# Shaping a nanobody to an integron gene cassette protein

How does a binder grip greasy side chains that sit among polar and charged ones? This site on a bacterial integron gene cassette protein poses that problem. The target's Leu34, Ile49 and Ile57, all on strands, and its loop residue Pro51 offer nonpolar surface. Around them, Arg28, Asn32, Glu52, Asn55 and Lys79 need either polar partners or access to water.

The target sequence is: MSEYKFTQYFENDVLLKRPYLKKEWCIRVIQNPLKCEPQENNRFRFWGIIPEFDNKILRVITLENKTTIHNAFPDRRFKL

The starting nanobody (VHH) sequence is: QVQLQESGGGLVQAGGSLRLSCAASGNIDSIVVVGWYRQAPGKERELVASIFRSGTTYYADSVKGRFTISRDNAKNTVYLQMNSLKPEDTAVYYCAATALVPPSPGGPELELEDYWGQGTQVTVSS

Residues are numbered sequentially along each chain, without an antibody numbering scheme. All structures and outcomes here are computational predictions, with nothing measured in a laboratory.

At the outset, the binder's CDR1 and CDR3 loops meet the target's strands, while CDR2 and framework residue Leu47 cover the region around the target's Asn32, Pro51 and Glu52. Each variant is built on, and compared with, the best design so far, called the incumbent.

## The target's asparagines and the binder's CDR3

What follows from mutating serine 54 to threonine in CDR2 and threonine 98 to asparagine in CDR3? The pair is predicted to improve binding, and this variant becomes the incumbent. Thr54 keeps the hydrogen bond that serine makes to the target's Asn32 and, with a methyl group added, also packs against that residue. Asn98 still rests on the target's Ile49 but lacks threonine's hydrogen bond to Asn55, which now bonds to the binder's framework Tyr37. Either mutation, or both, could account for the gain.

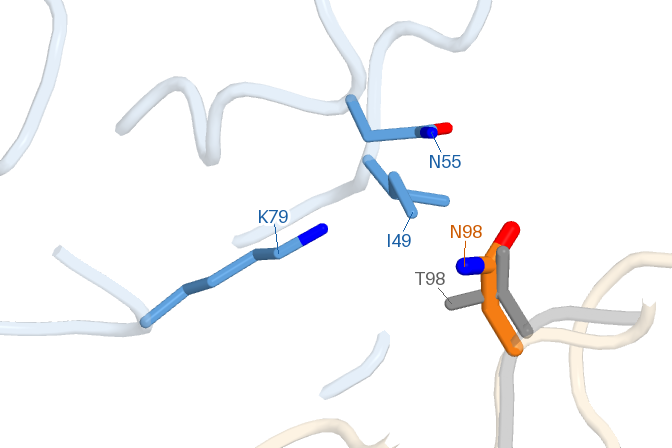
Threonine 98 to asparagine near the target's Ile49, Asn55 and Lys79, with the old side chain in gray, the new one in orange and target residues in blue. Only one of the repeated predictions is pictured each time, with dashes for its possible hydrogen bonds; only those that persist from model to model count as bonds in the text.

How does the design respond to changing leucine 100 to phenylalanine in CDR3? Predicted binding is severely impaired, and the incumbent stays. Leu100 has no steady target contact, and the variant yields no reliable model of the complex, so the contacts do not explain the loss. A rigid ring might disturb the shape of the loop, but that is conjecture.

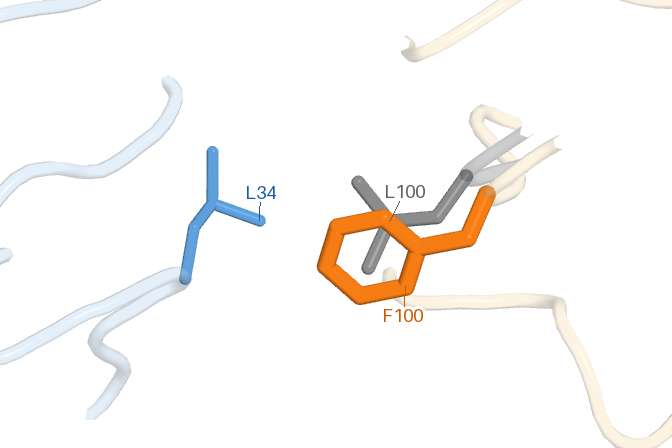
Leucine 100 to phenylalanine, shown with the target's Leu34.

What about aspartate 114 to isoleucine, near the end of CDR3? This mutation is predicted to boost binding and is carried forward. The aspartate makes no lasting contact, and the isoleucine only grazes the target's Asn55. Elsewhere, the binder's Asn98 gains a hydrogen bond to Asn55, and its Val33 packs against the target's Pro51. The benefit therefore seems indirect: removing a charge that is costly to shield from water may let neighboring residues settle against the target.

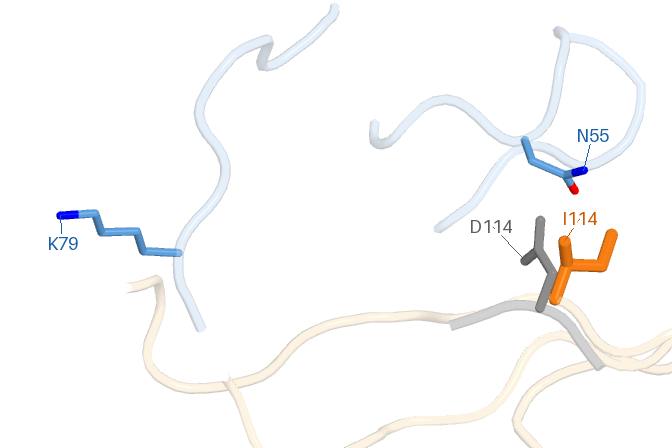
Aspartate 114 to isoleucine, shown with the target's Asn55 and Lys79.

## Around the target's Ile49

What happens on changing phenylalanine 52 to isoleucine in CDR2, together with leucine 112 to phenylalanine in CDR3? The combination is predicted to impair binding greatly and is dropped. In the incumbent, Phe52 spans the target's Arg28, Asn32, Ile49 and Pro51, while Leu112 lies against Ile49 and Ile57. The variant has no dependable bound structure. Both replacements are hydrophobic, which suggests that shape matters as well as greasiness, although the blame cannot be divided between them.

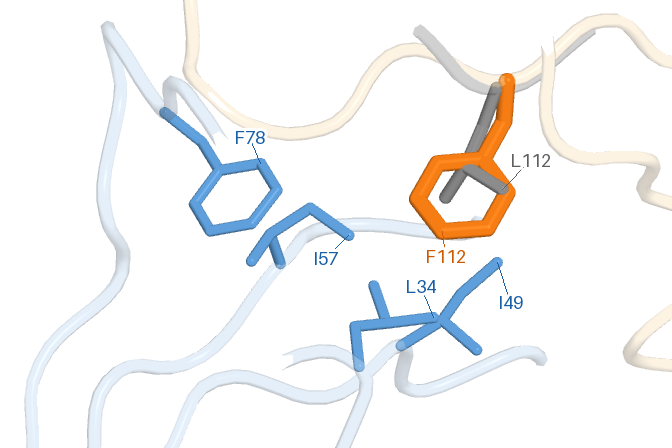
Leucine 112 to phenylalanine, with the variant laid onto the earlier design's pose beside the target's Leu34, Ile49, Ile57 and Phe78.

How does a variant fare with phenylalanine 52 to tyrosine and, in CDR3, leucine 110 to serine? Predicted binding is essentially unchanged, so neither mutation is kept. Tyr52 retains the ring's packing on the target's Arg28, Asn32 and Pro51, and forms hydrogen bonds to Arg28 and the backbone of Ile49 in place of packing on Ile49.

Leu110 has no steady contact in this incumbent, and Ser110 merely brushes the target's Lys79 and Leu80, while the binder's Leu100 comes to rest on Leu80. The new hydrogen bonds bring no net gain, perhaps because they replace bonds to water, or because the second mutation offsets them.

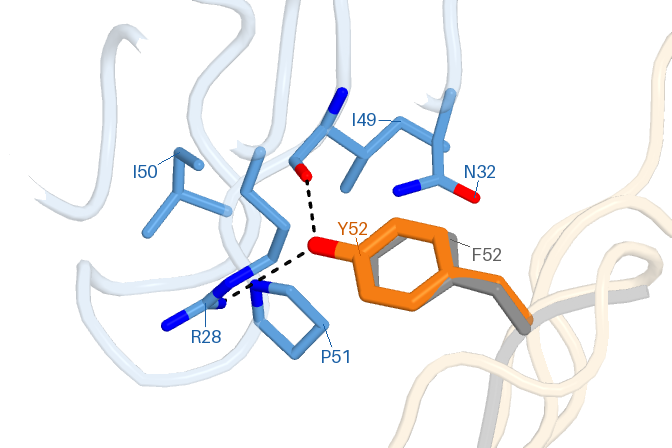
Phenylalanine 52 to tyrosine among the target's Arg28, Asn32, Ile49, Ile50 and Pro51.

What is the effect of valine 34 to methionine in the binder's CDR1? It makes little difference to predicted binding and is not adopted. Neither side chain holds a contact with the target, so the longer methionine apparently has nothing to offer the interface. The binder's neighboring Val33 loses its packing on the target's Pro51 without evident cost.

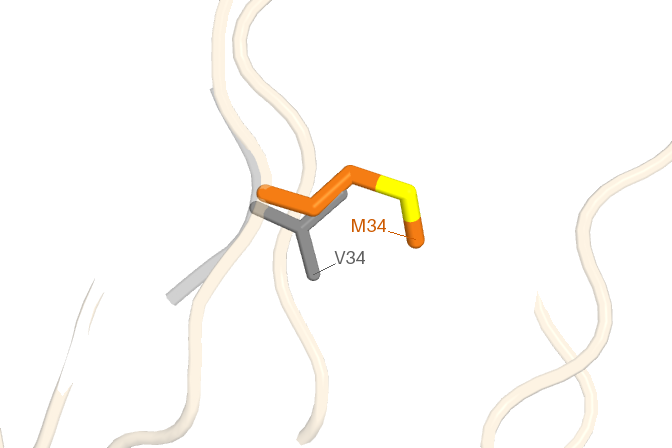
Valine 34 to methionine in the binder, with no target residue close enough to be drawn.

Where does asparagine 98 to arginine lead? It is predicted to diminish binding sharply, leaving the incumbent in place. Asn98 packs on the target's Ile49 and hydrogen bonds to Asn55, whereas the arginine variant cannot be placed on the target with confidence. A plausible reading is that a long, charged side chain does not fit beside a nonpolar strand residue, where it would have to shed water.

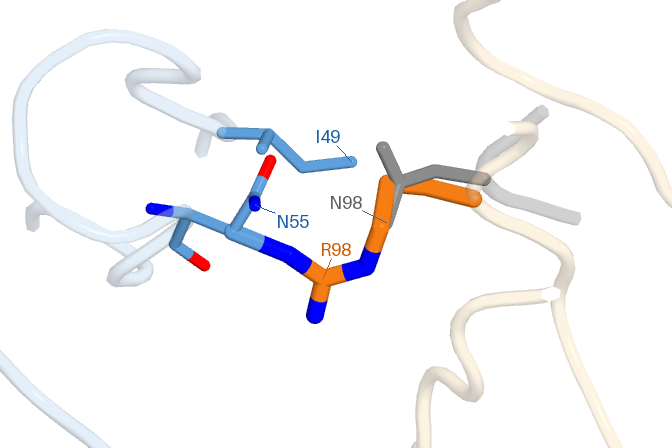
Asparagine 98 to arginine, shown with the target's Ile49 and Asn55.

What results when phenylalanine 52 to isoleucine is paired with leucine 112 to alanine? A large drop in binding is predicted, and the pair is set aside. No trustworthy complex emerges. Alanine is probably too short to reproduce leucine's packing on the target's Ile49 and Ile57, and isoleucine lacks the broad face of Phe52. Since both variants at position 112 also carry Ile52, neither reveals what changing Leu112 alone would do.

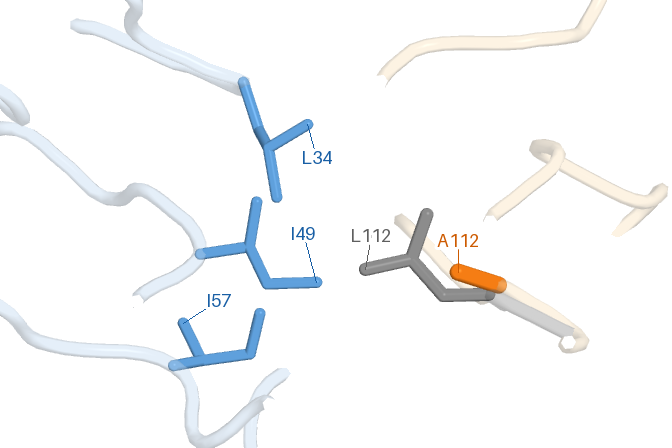
Leucine 112 to alanine, with the variant laid onto the earlier design's pose beside the target's Leu34, Ile49 and Ile57.

And phenylalanine 52 to aspartate, on its own? This is predicted to impair binding heavily and is rejected. A carboxylate could in principle pair with the target's Arg28, but no convincing bound arrangement appears. The ring it replaces also covers the target's Ile49 and Pro51, which a small, charged group is poorly suited to do. Here the loss can be assigned to position 52 alone.

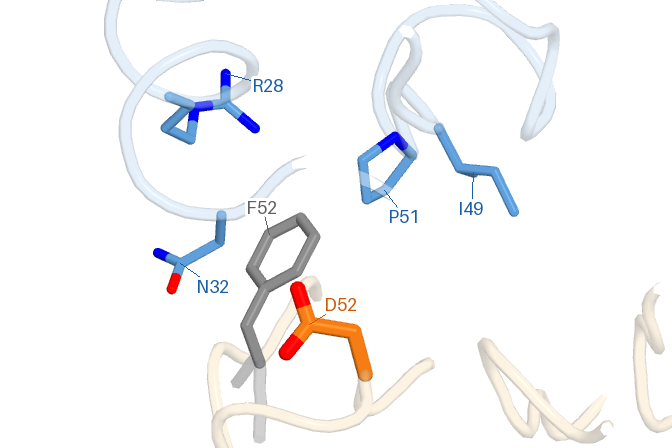
Phenylalanine 52 to aspartate, shown with the target's Arg28, Asn32, Ile49 and Pro51.

## From the target's helix to its strands

What comes of tyrosine 58 to histidine in CDR2? Predicted binding holds about level, and Tyr58 stays. Tyrosine packs on the target's Glu52. Histidine keeps that contact and adds both packing and a hydrogen bond with the helical Arg28, but the binder's Thr56 loses its own packing on Arg28. One contact may simply be traded for another.

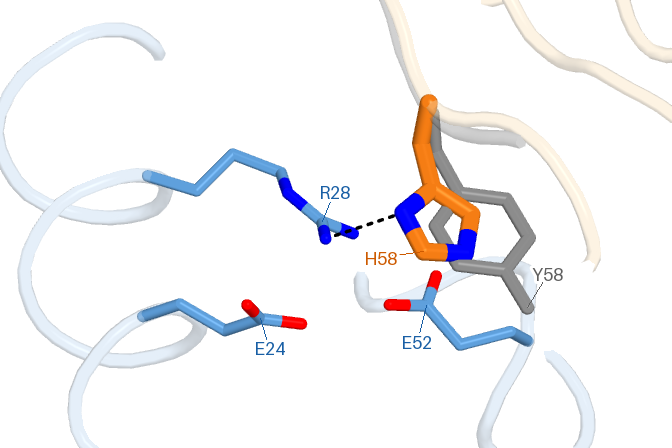
Tyrosine 58 to histidine near the target's Glu24, Arg28 and Glu52.

How does valine 32 to tyrosine, in CDR1, play out? The mutation is predicted to diminish binding and is discarded. Valine packs only on the target's Leu34. Tyrosine reaches Asn32, Pro33, Leu34 and Ile49 and hydrogen bonds to the backbone of Asn32, and the binder's Leu100 also meets Leu34.

Meanwhile, the binder's Val33 leaves the target's Ile49 and Pro51, and its Thr56 leaves Arg28. The bulky ring may make its contacts by pushing the surrounding interface out of place. A side chain that touches more is not necessarily a better fit.

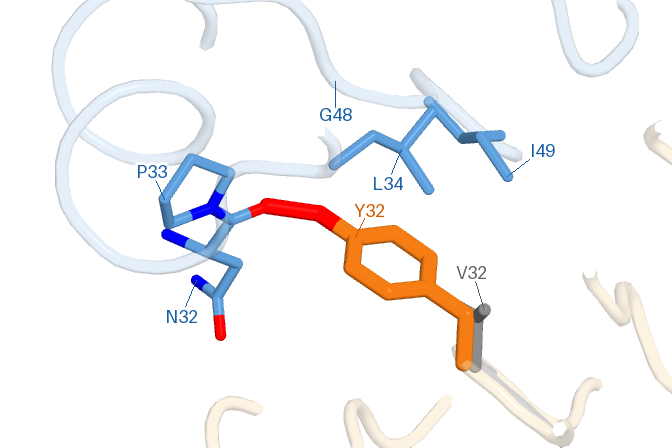
Valine 32 to tyrosine among the target's Asn32, Pro33, Leu34, Gly48 and Ile49.

What does asparagine 98 to leucine do? It leaves predicted binding much as it is, and the incumbent keeps Asn98. Leucine still packs on the target's Ile49 and replaces the hydrogen bond to Asn55 with packing. The binder's Leu110 gains contact with the target's Trp47, while Val33 loses Ile49 and Pro51 and Phe52 loses Ile49. That hydrogen bond thus appears dispensable. Taken with threonine, asparagine and arginine, the result suggests that position 98 needs an uncharged side chain of modest size.

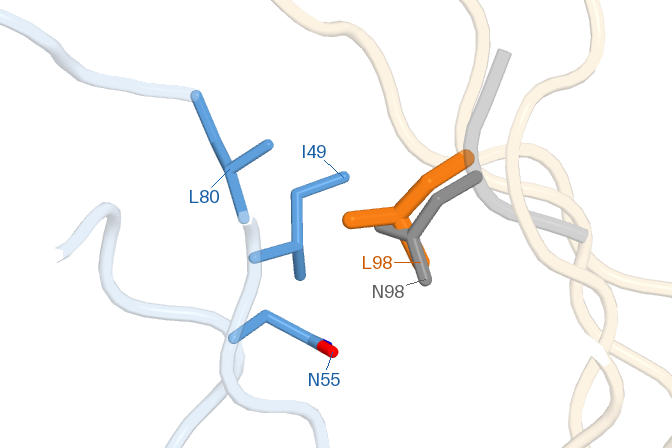
Asparagine 98 to leucine, shown with the target's Ile49, Asn55 and Leu80.

What is the outcome of phenylalanine 52 to serine? Binding is predicted to be greatly diminished, and the mutation goes no further. The variant gives no credible complex, and serine is too small to stand in for a ring stretching from the target's Arg28 and Asn32 to Ile49 and Pro51. Because serine is neutral, charge alone cannot explain the losses at this position. The missing aromatic ring is the likelier common cause, consistent with the tolerance of tyrosine.

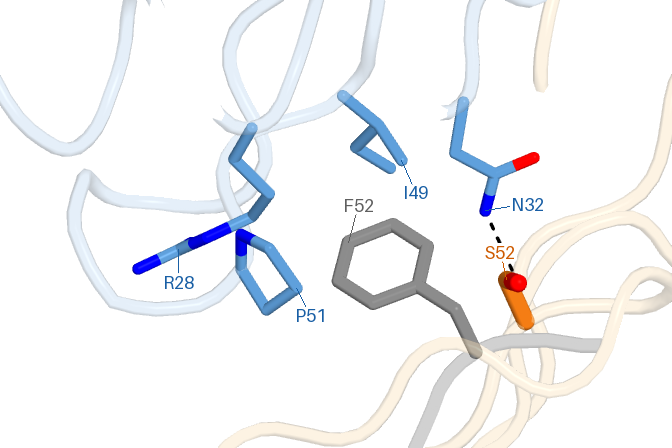
Phenylalanine 52 to serine, shown with the target's Arg28, Asn32, Ile49 and Pro51.

## The target's loops and the edges of the site

What happens with serine 50 to tyrosine in CDR2 plus glutamate 109 to serine in CDR3? The predicted effect on binding is negligible, and both are left behind. Ser50 packs on the target's Pro51. Tyr50 keeps that contact, packs on Glu52 and hydrogen bonds to Arg28 and Glu52, but the binder's Phe52 loses its hold on Pro51, so the two rings may compete for one surface. Position 109 is peripheral in both models, with glutamate skimming the target's Lys35 and serine skimming Phe78.

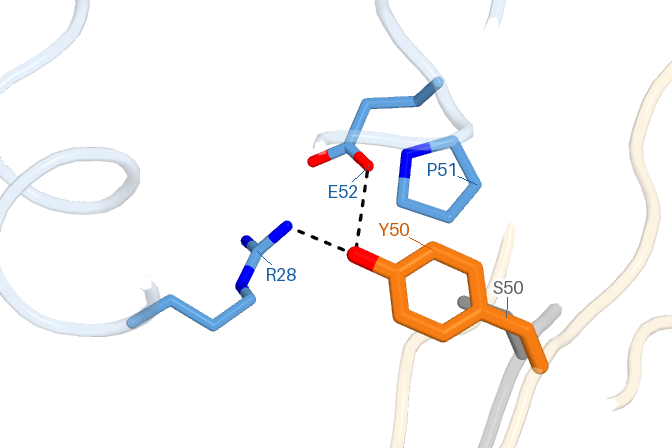
Serine 50 to tyrosine beside the target's Arg28, Pro51 and Glu52.

How does glutamate 111 to threonine, in CDR3, affect the design? It is predicted to improve binding, and the variant takes over as incumbent. Glu111 has no steady contact, and Thr111 only lightly meets the target's Lys79. Its neighbors change more: the binder's Glu109 forms a salt bridge with Lys79, and Leu110 makes a backbone-to-backbone hydrogen bond with the target's last residue, Leu80.

Removing one charge from this acidic loop may let it lie along the target's C-terminus, helped by threonine's preference for an extended backbone. The gain comes although Val33 parts from the target's Ile49 and Pro51, and Thr56 from Arg28. The Tyr32 variant loses those same contacts, so their loss alone does not decide an outcome.

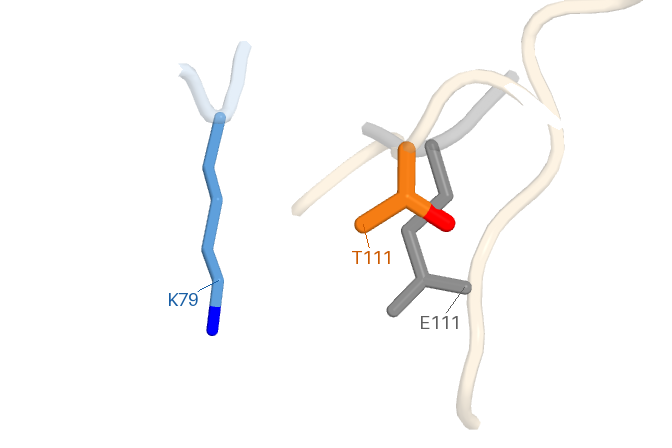
Glutamate 111 to threonine, shown with the target's Lys79.

What does the change of valine 32 to serine bring? Predicted binding is about the same, and the incumbent retains Val32. Valine's packing on the target's Leu34 gives way to faint contact with Leu34 and Ile49. The binder's Val33 regains Ile49 as Phe52 loses it. Position 32 appears to tolerate a smaller side chain more readily than a bulky one.

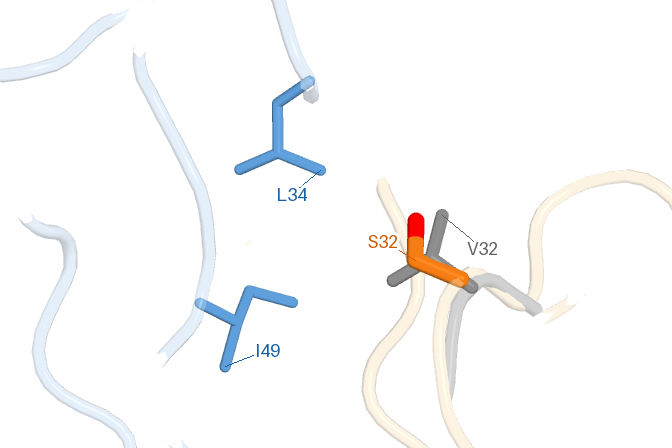
Valine 32 to serine near the target's Leu34 and Ile49.

## The assembled interface

The best design carries serine 54 to threonine, threonine 98 to asparagine, glutamate 111 to threonine and aspartate 114 to isoleucine. Together they are predicted to improve binding greatly over the start, and the interface is modelled with confidence.

Its sequence is: QVQLQESGGGLVQAGGSLRLSCAASGNIDSIVVVGWYRQAPGKERELVASIFRTGTTYYADSVKGRFTISRDNAKNTVYLQMNSLKPEDTAVYYCAANALVPPSPGGPELTLEIYWGQGTQVTVSS

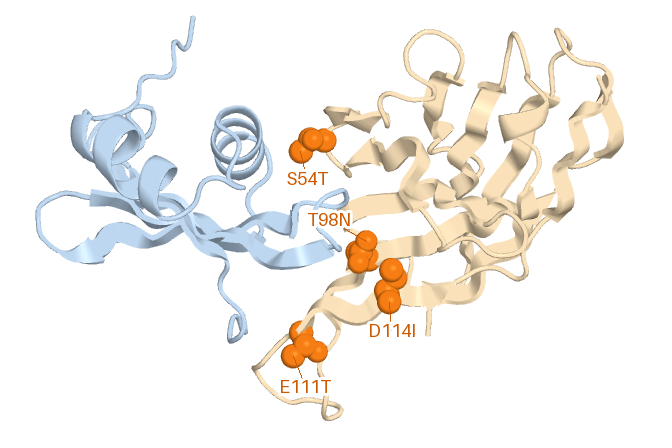
The whole final complex, with the target in pale blue, the binder in pale orange and side chains that differ from the start as orange spheres.

## What this target wants from a binder

The predictions favor a nonpolar center gathered on the target's Ile49. The clearest need is an aromatic ring at binder position 52, spanning the target's Arg28, Asn32, Ile49 and Pro51. Position 98 suits a compact, uncharged residue such as asparagine or leucine. Leu112, against the target's Ile49 and Ile57, is sensible to keep, though it is never tested alone.

Around that center, the favored design offers hydroxyl groups: Thr54 and Thr56 to the target's Asn32, and Tyr37 to Asn55. The binder's Leu47, Ser50 and Tyr58 cover the target's Pro51 and Glu52, and a small residue at 32 sits by Leu34. In CDR3, the predictions favor threonine at 111 and isoleucine at 114 over acids with no partner, while Glu109 pairs with the target's Lys79 and Leu110 lies along Leu80.

They disfavor small or charged residues at binder position 52, arginine at 98, phenylalanine at 100 and tyrosine at 32. Variants that add hydrogen bonds to the target's Arg28 show no net predicted gain, so a new contact should be judged by what happens to the whole interface.